Side-chain swaps in a minibinder against a bacterial isomerase

The target was 5-carboxymethyl-2-hydroxymuconate isomerase from Alphaproteobacteria, possibly a single domain of the full protein.

Target sequence: MPHCIIEYSKNLQKSIEPSALISVVHQAAIECGLFEPDDIRSRAVAFDDHQIRADKHSFIHVTLRIMIGRSTAQKQQLSREIMAALETLKLSSIIFSVEICDIDQTTYTKVTL

The binder was a 72-residue minibinder with this starting sequence: QQELGRPMTEEEEIAFRREYYRSLRRYAEAMGEPTRSFREEFRPRAKTKGGKLRKLRKLKRLLAAAEAAAAQ

Structure prediction before any mutation:
């Protein structure tokens, strides 16, 4: 049930297609081996306006929301692998961040139609 | 042997999935197609460790052939 949520500054659209950004993150999540590939759901949202360090122009923040039960070591490795995938984009003047969040199993509901 | 006739452990499954999907991505790249074009054909359906490893070896042979042809 992993959700890959990509938040980024809109100025990046000059440098990378949003679909390519989603594909890089989605493929990295597949290759970590923790999930059934068909369960992974990825999306991106651009922010029209942003403020960060004065010497940086852009940001990408990736949140992976995953079902509770993975070990700290597994979550650390997942975070590193997503970060490594972002680094392959060869972007500059940018801040990357990745966080792994547990989904509360007791309140999560899903239906596939 | 009994080792190959059993299901993979969680750790073995994680390692298998990492190698399998990395190999599938490289195969798709060598074929000039997105990974999803091959996902169903190469979906690892075996339940035993031996069956999964056989499927991985087959994919790796196909990958090696595809990369050799692309280097021509």
């Amino acid at each position: 049930m992993p959700h890959c949520i990509i938040e980024y500054s809109k100025n990046l659209q000059k440098s990378i297609e949003p679909s390519a950004l989603i594909s890089v993150v989605h493929q990295a999540a597949i290759e970590c081996g923790l999930f059934e590939p068909d369960d992974i759901r990825s999306r991106a949202v651009a922010f029209d306006d942003h403020q960060i360090r004065a010497d940086k122009h852009s940001f990408i923040h990736v949140t992976l929301r995953i079902m509770i039960g993975r070990s700290t070591a597994q979550k650390q490795q997942l975070s590193r692998e997503i970060m490594a995938a972002l680094e392959t984009l060869k972007l500059s003047s940018i801040i990357f961040s990745v966080e792994i969040c547990d989904i509360d199993q007791t309140t999560y509901t899903k239906v596939t139609l | 042997q009994q080792e190959l006739g059993r299901p993979m452990t969680e750790e073995e499954e994680i390692a298998f999935r990492r190698e399998y999907y990395r190999s599938l991505r490289r195969y798709a790249e060598a074929m000039g197609e997105p990974t999803r074009s091959f996902r169903e054909e190469f979906r690892p359906r075996a339940k035993t460790k031996g069956g999964k490893l056989r499927k991985l070896r087959k994919l790796k042979r196909l990958l090696a052939a595809a990369e050799a042809a692309a280097a021509q």

The site on the target centred on a helix carrying Gln27, Ile30, Glu31 and Cys32, the loop from Gly33 to Glu36, and the adjoining Pro37 and Asp38. Arg70, Gln74, Gln77 and Glu81 lay alongside. All structures were computed, and every change in binding is a prediction rather than a measurement.

The starting binder met this site with its first helix. Its Ile14 lay against the target's Gly33 and Leu34, and its Tyr21 against Ile30 and Pro37. Among its arginines, Arg17 touched Gly33 and formed a salt bridge with Glu36, Arg18 touched Cys32 and paired with Glu81, Arg22 rested on Glu31, and Arg25 lay across Gln27 and paired with Glu31. Each mutant was made from the best design so far, called the working design, and compared with it.

For the mutant carrying Q2H, E19A and R22K, predicted binding improved. Binder positions 2, in a loop, and 19, in the first helix, had no lasting contact with the target before or after, and Lys22 rested on the target's Glu31 as the arginine had. Elsewhere, the binder's Arg17 gained a hydrogen bond to the backbone of the target's Gly33. Alanine suits a helix and removed a negative charge from a binder facing an acidic site, but no one swap could be credited. All three entered the working design.

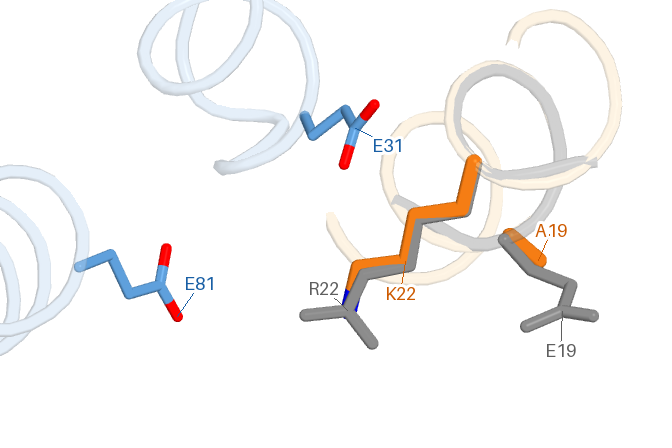
R22K and E19A with the target's Glu31 and Glu81, showing old side chains in gray, new ones in orange and target residues in blue. Dashes in these pictures mark polar contacts in a single prediction; the description keeps to bonds found in a majority of the models.

With Y21W, the modelled interaction was strongly disfavoured. The binder's Tyr21 had covered the target's Ile30 and Pro37, a nonpolar patch well suited to an aromatic ring. With tryptophan, the binder could not be placed reliably on the target. The larger double ring may not have fitted, or the tyrosine hydroxyl may have been missed. Tyr21 stayed.

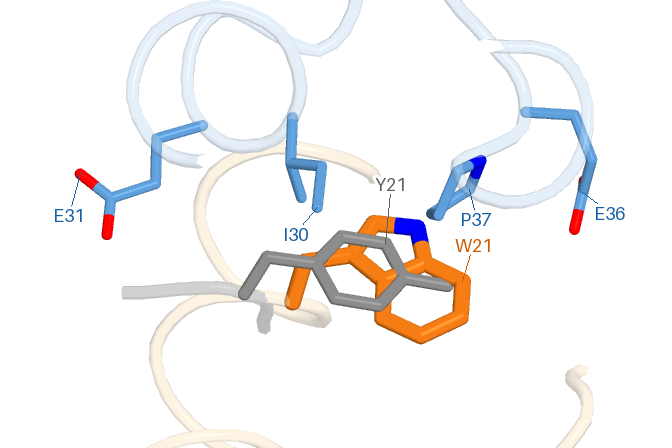
Y21W beside the target's Ile30, Glu31, Glu36 and Pro37.

The predicted interface for E10D with R43E was far worse than that of the working design. There, Glu10 in the binder's first helix had formed a salt bridge with the target's Arg70, and Arg43 in a binder loop had paired with the target's Glu36 and Asp38. The mutant had no dependable bound structure. Aspartate kept the charge at position 10 but shortened its reach, while glutamate at 43 would have faced two like charges. Either could have done the damage, and both were dropped.

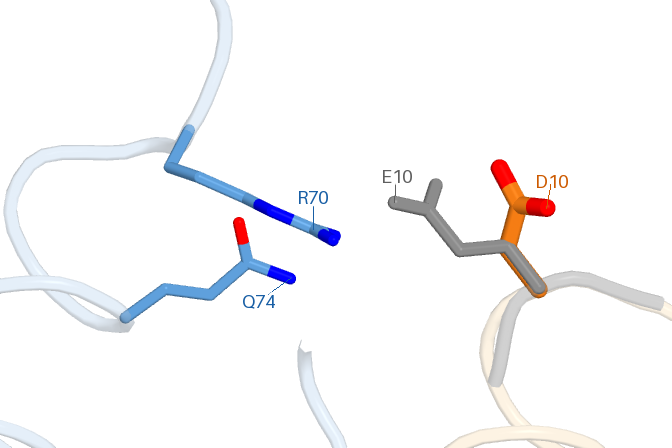
E10D laid onto the earlier design's pose, with the target's Arg70 and Gln74.

For K22R, predicted binding persisted about unchanged. Lysine in the binder's first helix had rested on the target's Glu31, whereas the restored arginine only grazed it. Both are long and positive, and either seemed acceptable beside this acid. This suggested that R22K had contributed little to the earlier gain. Lys22 was retained.

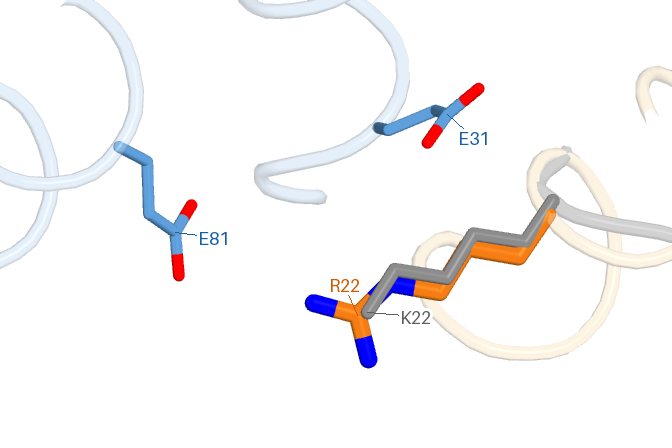
K22R with the target's Glu31 and Glu81.

Under R17K, R18I and Y21F together, the computed interaction was heavily disfavoured. All three lay in the binder's first helix. Arg17 had hydrogen-bonded to the backbone of the target's Gly33 and lain against Phe35, Arg18 had bonded to the backbone of Cys32 and paired with Glu81, and Tyr21 had covered Ile30 and Pro37. No convincing complex emerged. Lysine offers fewer hydrogen-bonding groups than arginine, isoleucine's side chain offers none, and phenylalanine lacks the hydroxyl. Their effects could not be separated, and none was kept.

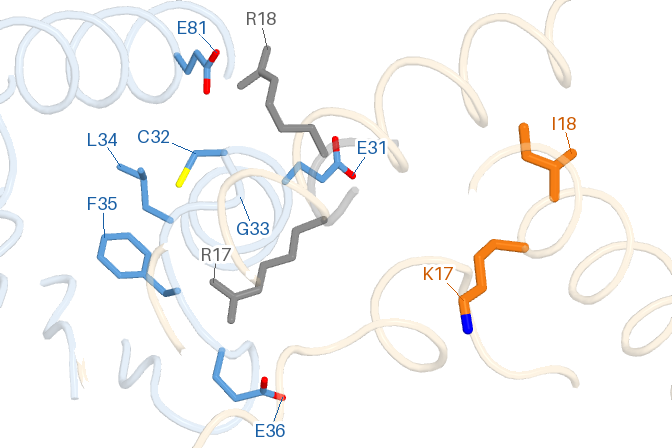
R17K and R18I laid onto the earlier design's pose, with the target's Glu31 to Glu36 and Glu81.

The modelled interface for R36E with A69K came out better than the working design's. In the binder's second helix, Arg36 had made no stable contact, and the glutamate replacing it formed a hydrogen bond with the target's Ser23. Position 69, in the third helix, stayed clear of the target, while the binder's Arg25 lost its contact with the target's Gln27. The new bond was a plausible source of the gain, although neither swap was tested alone. Both were carried forward.

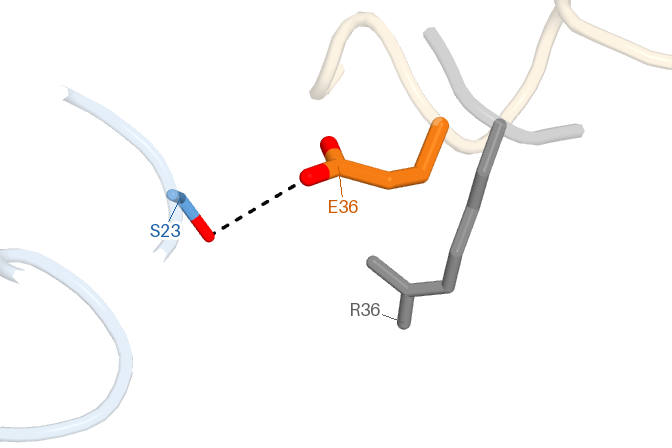
The binder's R36E swap with the target's Ser23.

For K22E with R43Q, predicted binding deteriorated sharply. The binder's Lys22 had lain on the target's Glu31, and its Arg43 had paired with the target's Asp38. The mutant found no trustworthy position on the target. One swap would have set an acid against an acid, and the other removed the charge needed for a salt bridge. Arg43 had now been replaced in two poor mutants, but never by itself. The working design stood.

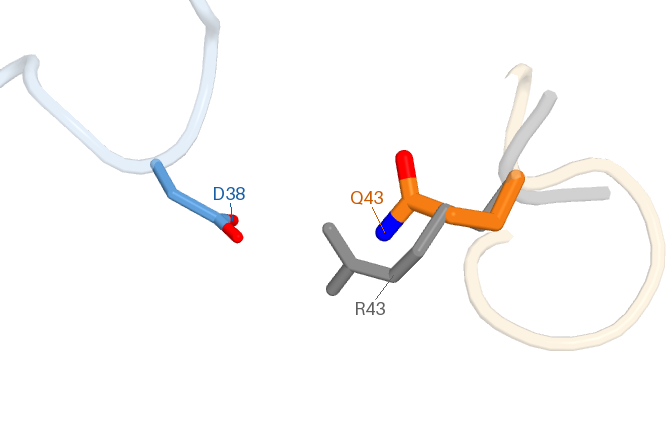
R43Q laid onto the earlier design's pose, with the target's Asp38.

With R39N, the interaction was predicted to be disfavoured. Arg39, in the binder's second helix, had only brushed the target's Gln27 and Ile30, and asparagine made no persistent contact. So faint a contact hardly explained the decline. Asparagine is a poor helix former, so the cost may have arisen within the binder. Arg39 remained.

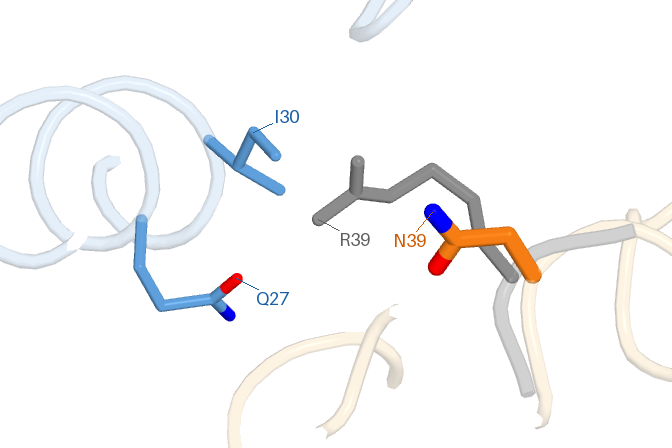
R39N with the target's Gln27 and Ile30.

The computed interface for E10R, R17Q and K22V fell far below the working design's. The binder's Glu10 had paired with the target's Arg70, its Arg17 had engaged Gly33, Phe35 and Glu36, and its Lys22 had rested on Glu31. The mutant's placement was unreliable. Arginine at 10 would have faced another arginine, while glutamine and valine removed positive charges next to target acids. Any of these might have mattered, and all were discarded.

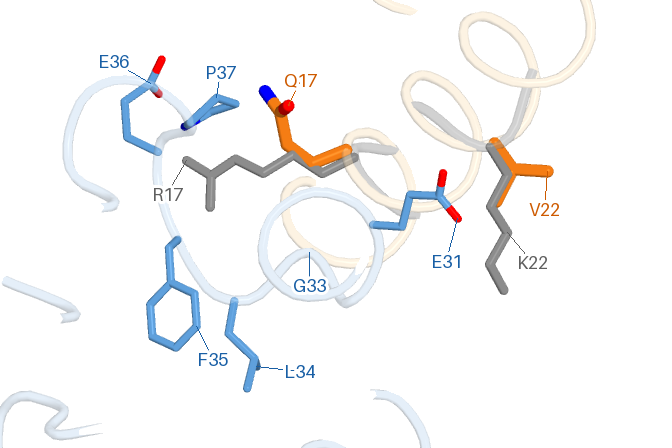
R17Q and K22V laid onto the earlier design's pose, with the target's Glu31 and Gly33 to Pro37.

For K22R, now made in the updated working design, predicted binding was essentially unchanged. Arginine again made only glancing contact with the target's Glu31, where lysine had lain against it. Close packing at this binder position therefore seemed unimportant, at least between two positive side chains. Lys22 stayed.

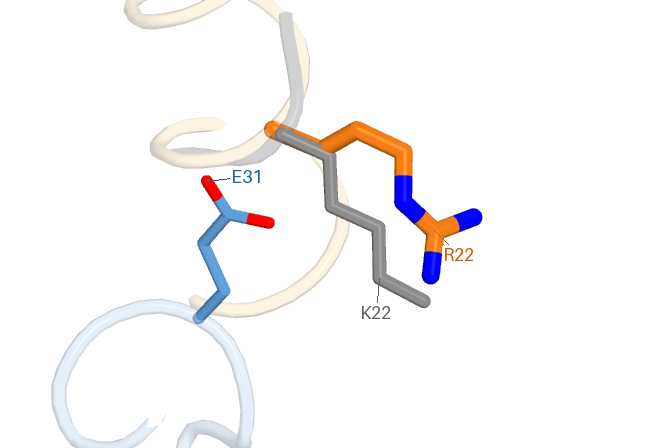
K22R beside the target's Glu31.

Under K58E, the modelled interaction was largely unaffected. Position 58 lay in the binder's third helix, and neither residue held a contact with the target. Even a charge reversal was tolerated there, presumably because it lay away from the site's acids. The swap was not adopted.

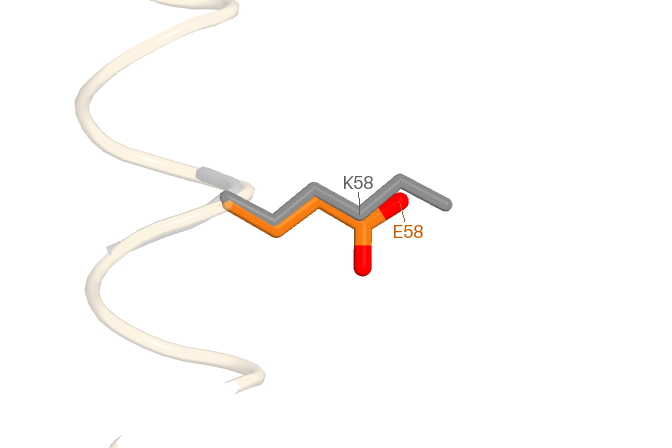
K58E, with no target residue near enough to be drawn.

The predicted interface for R18Y was much worse than the working design's. The binder's Arg18 had lain against the target's Cys32, hydrogen-bonded to its backbone and formed a salt bridge with Glu81. With tyrosine, no credible bound arrangement was found. A rigid, neutral ring probably could not replace a flexible, charged side chain serving both partners. This lone swap showed that position 18 mattered in its own right, consistent with the poor mutant containing R18I. Arg18 was kept.

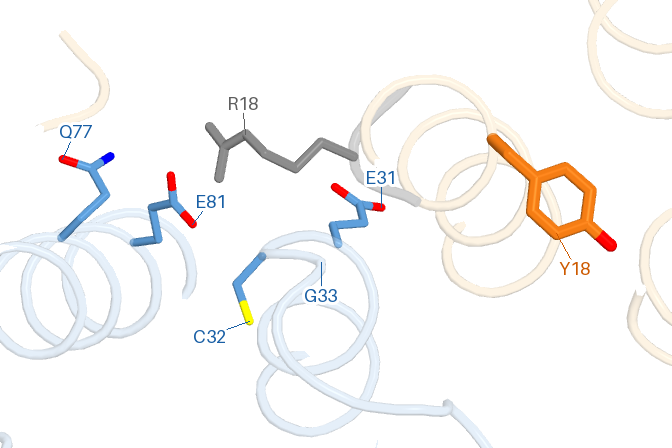
R18Y laid onto the earlier design's pose, with the target's Glu31, Cys32, Gly33, Gln77 and Glu81.

For S37A, predicted binding improved. Neither serine nor alanine at this position in the binder's second helix kept any contact with the target, but the binder's Arg25 regained its contact with the target's Gln27. The effect was apparently indirect. Alanine favours a helix more than serine does and may have steadied the binder's fold. The swap joined the working design.

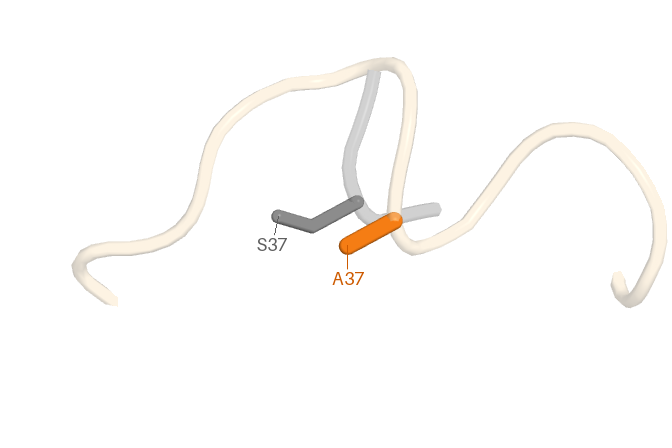
S37A, with no target residue close enough to appear.

With K22R, R39Q and A46P, the computed interaction was strongly disfavoured. The binder's Lys22 had touched the target's Glu31, Arg39 had grazed Ile30, and Ala46, in a loop, had made no regular contact. The mutant could not be docked with any certainty. Since K22R alone had been neutral, suspicion fell on the other two swaps. Proline restricts the backbone and might have reshaped the loop near the binder's Arg43. None was retained.

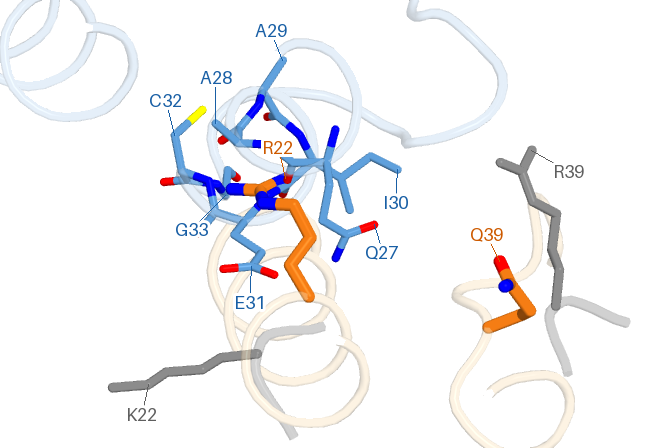
K22R and R39Q laid onto the earlier design's pose, with the target's Gln27 to Gly33.

The modelled interface for E10K, R17K and R25F was far poorer than the working design's. In the binder's first helix, Glu10 had paired with the target's Arg70, Arg17 had held the Gly33 backbone and touched Phe35, and Arg25 had lain over Gln27 and paired with Glu31. No reliable complex was obtained. The swaps would have removed two salt bridges and perhaps weakened a backbone hydrogen bond, but their shares of the loss were unknown. The working design was unchanged.

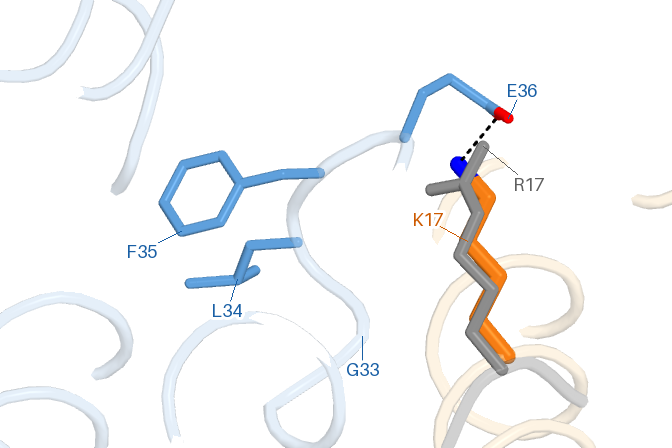
R17K with the target's Gly33, Leu34, Phe35 and Glu36.

For K22R with R39Q, predicted binding stayed about the same. The binder's Arg22 just reached the target's Glu31, and Gln39 gave up the faint contact with the target's Ile30. That contact thus looked dispensable, and since glutamine suits a helix better than asparagine, the result fitted a structural explanation for R39N. It also pointed to A46P as the likely cause of the large loss when it accompanied this pair. Neither swap was adopted.

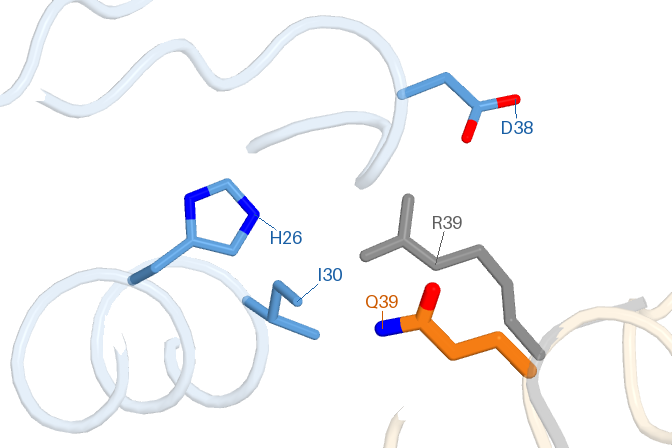
R39Q with the target's His26, Ile30 and Asp38.

Under F38Y, the predicted interaction was disfavoured. Neither ring at this position in the binder's second helix made a sustained contact with the target, so contacts did not explain the result. The added hydroxyl may have disturbed packing within the binder. Phe38 stayed.

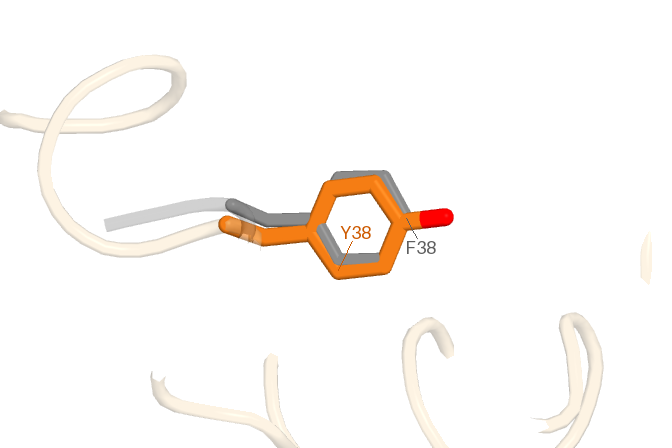
F38Y, with no target residue within drawing distance.

The best design overall carried Q2H, E19A, R22K, R36E, S37A and A69K. It was predicted to bind far better than the starting design, and its interface was modelled with confidence.

Final sequence: QHELGRPMTEEEEIAFRRAYYKSLRRYAEAMGEPTEAFREEFRPRAKTKGGKLRKLRKLKRLLAAAEAKAAQ

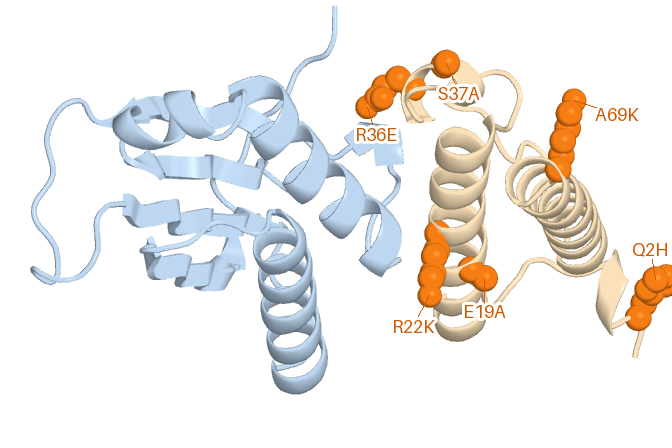
The whole final complex, with the target in pale blue, the binder in pale orange and side chains that differ from the start as orange spheres.

Of these six swaps, only Lys22 touched the target consistently in the final model, which no longer showed a steady bond from the binder's Glu36 to the target's Ser23. The binder's Glu13 sat near the target's Glu36, a pairing of like charges that no mutant tested.

The predictions favoured a binder whose first helix offered long positive side chains to the target's acids and exposed backbone. That meant Arg18 for Cys32 and Glu81, Arg17 for Gly33 and Phe35, Arg25 for Gln27 and Glu31, and lysine or arginine at 22, also beside Glu31. Nonpolar contact came from Ile14 on Gly33 and Leu34 and from Tyr21 on Ile30 and Pro37. The binder's Glu10 and Arg43 added salt bridges to the target's Arg70 and Asp38. Single swaps supported Arg18 and Tyr21 most directly, whereas positions 10, 17, 25 and 43 changed only in combinations, and Ile14 was never varied.

The predictions argued against tryptophan at binder position 21, tyrosine at 18 or 38, asparagine at 39, probably proline at 46, and combinations that removed or reversed the interface charges. They favoured preserving the central contacts and making modest changes around them, such as alanine at position 37 in the second helix.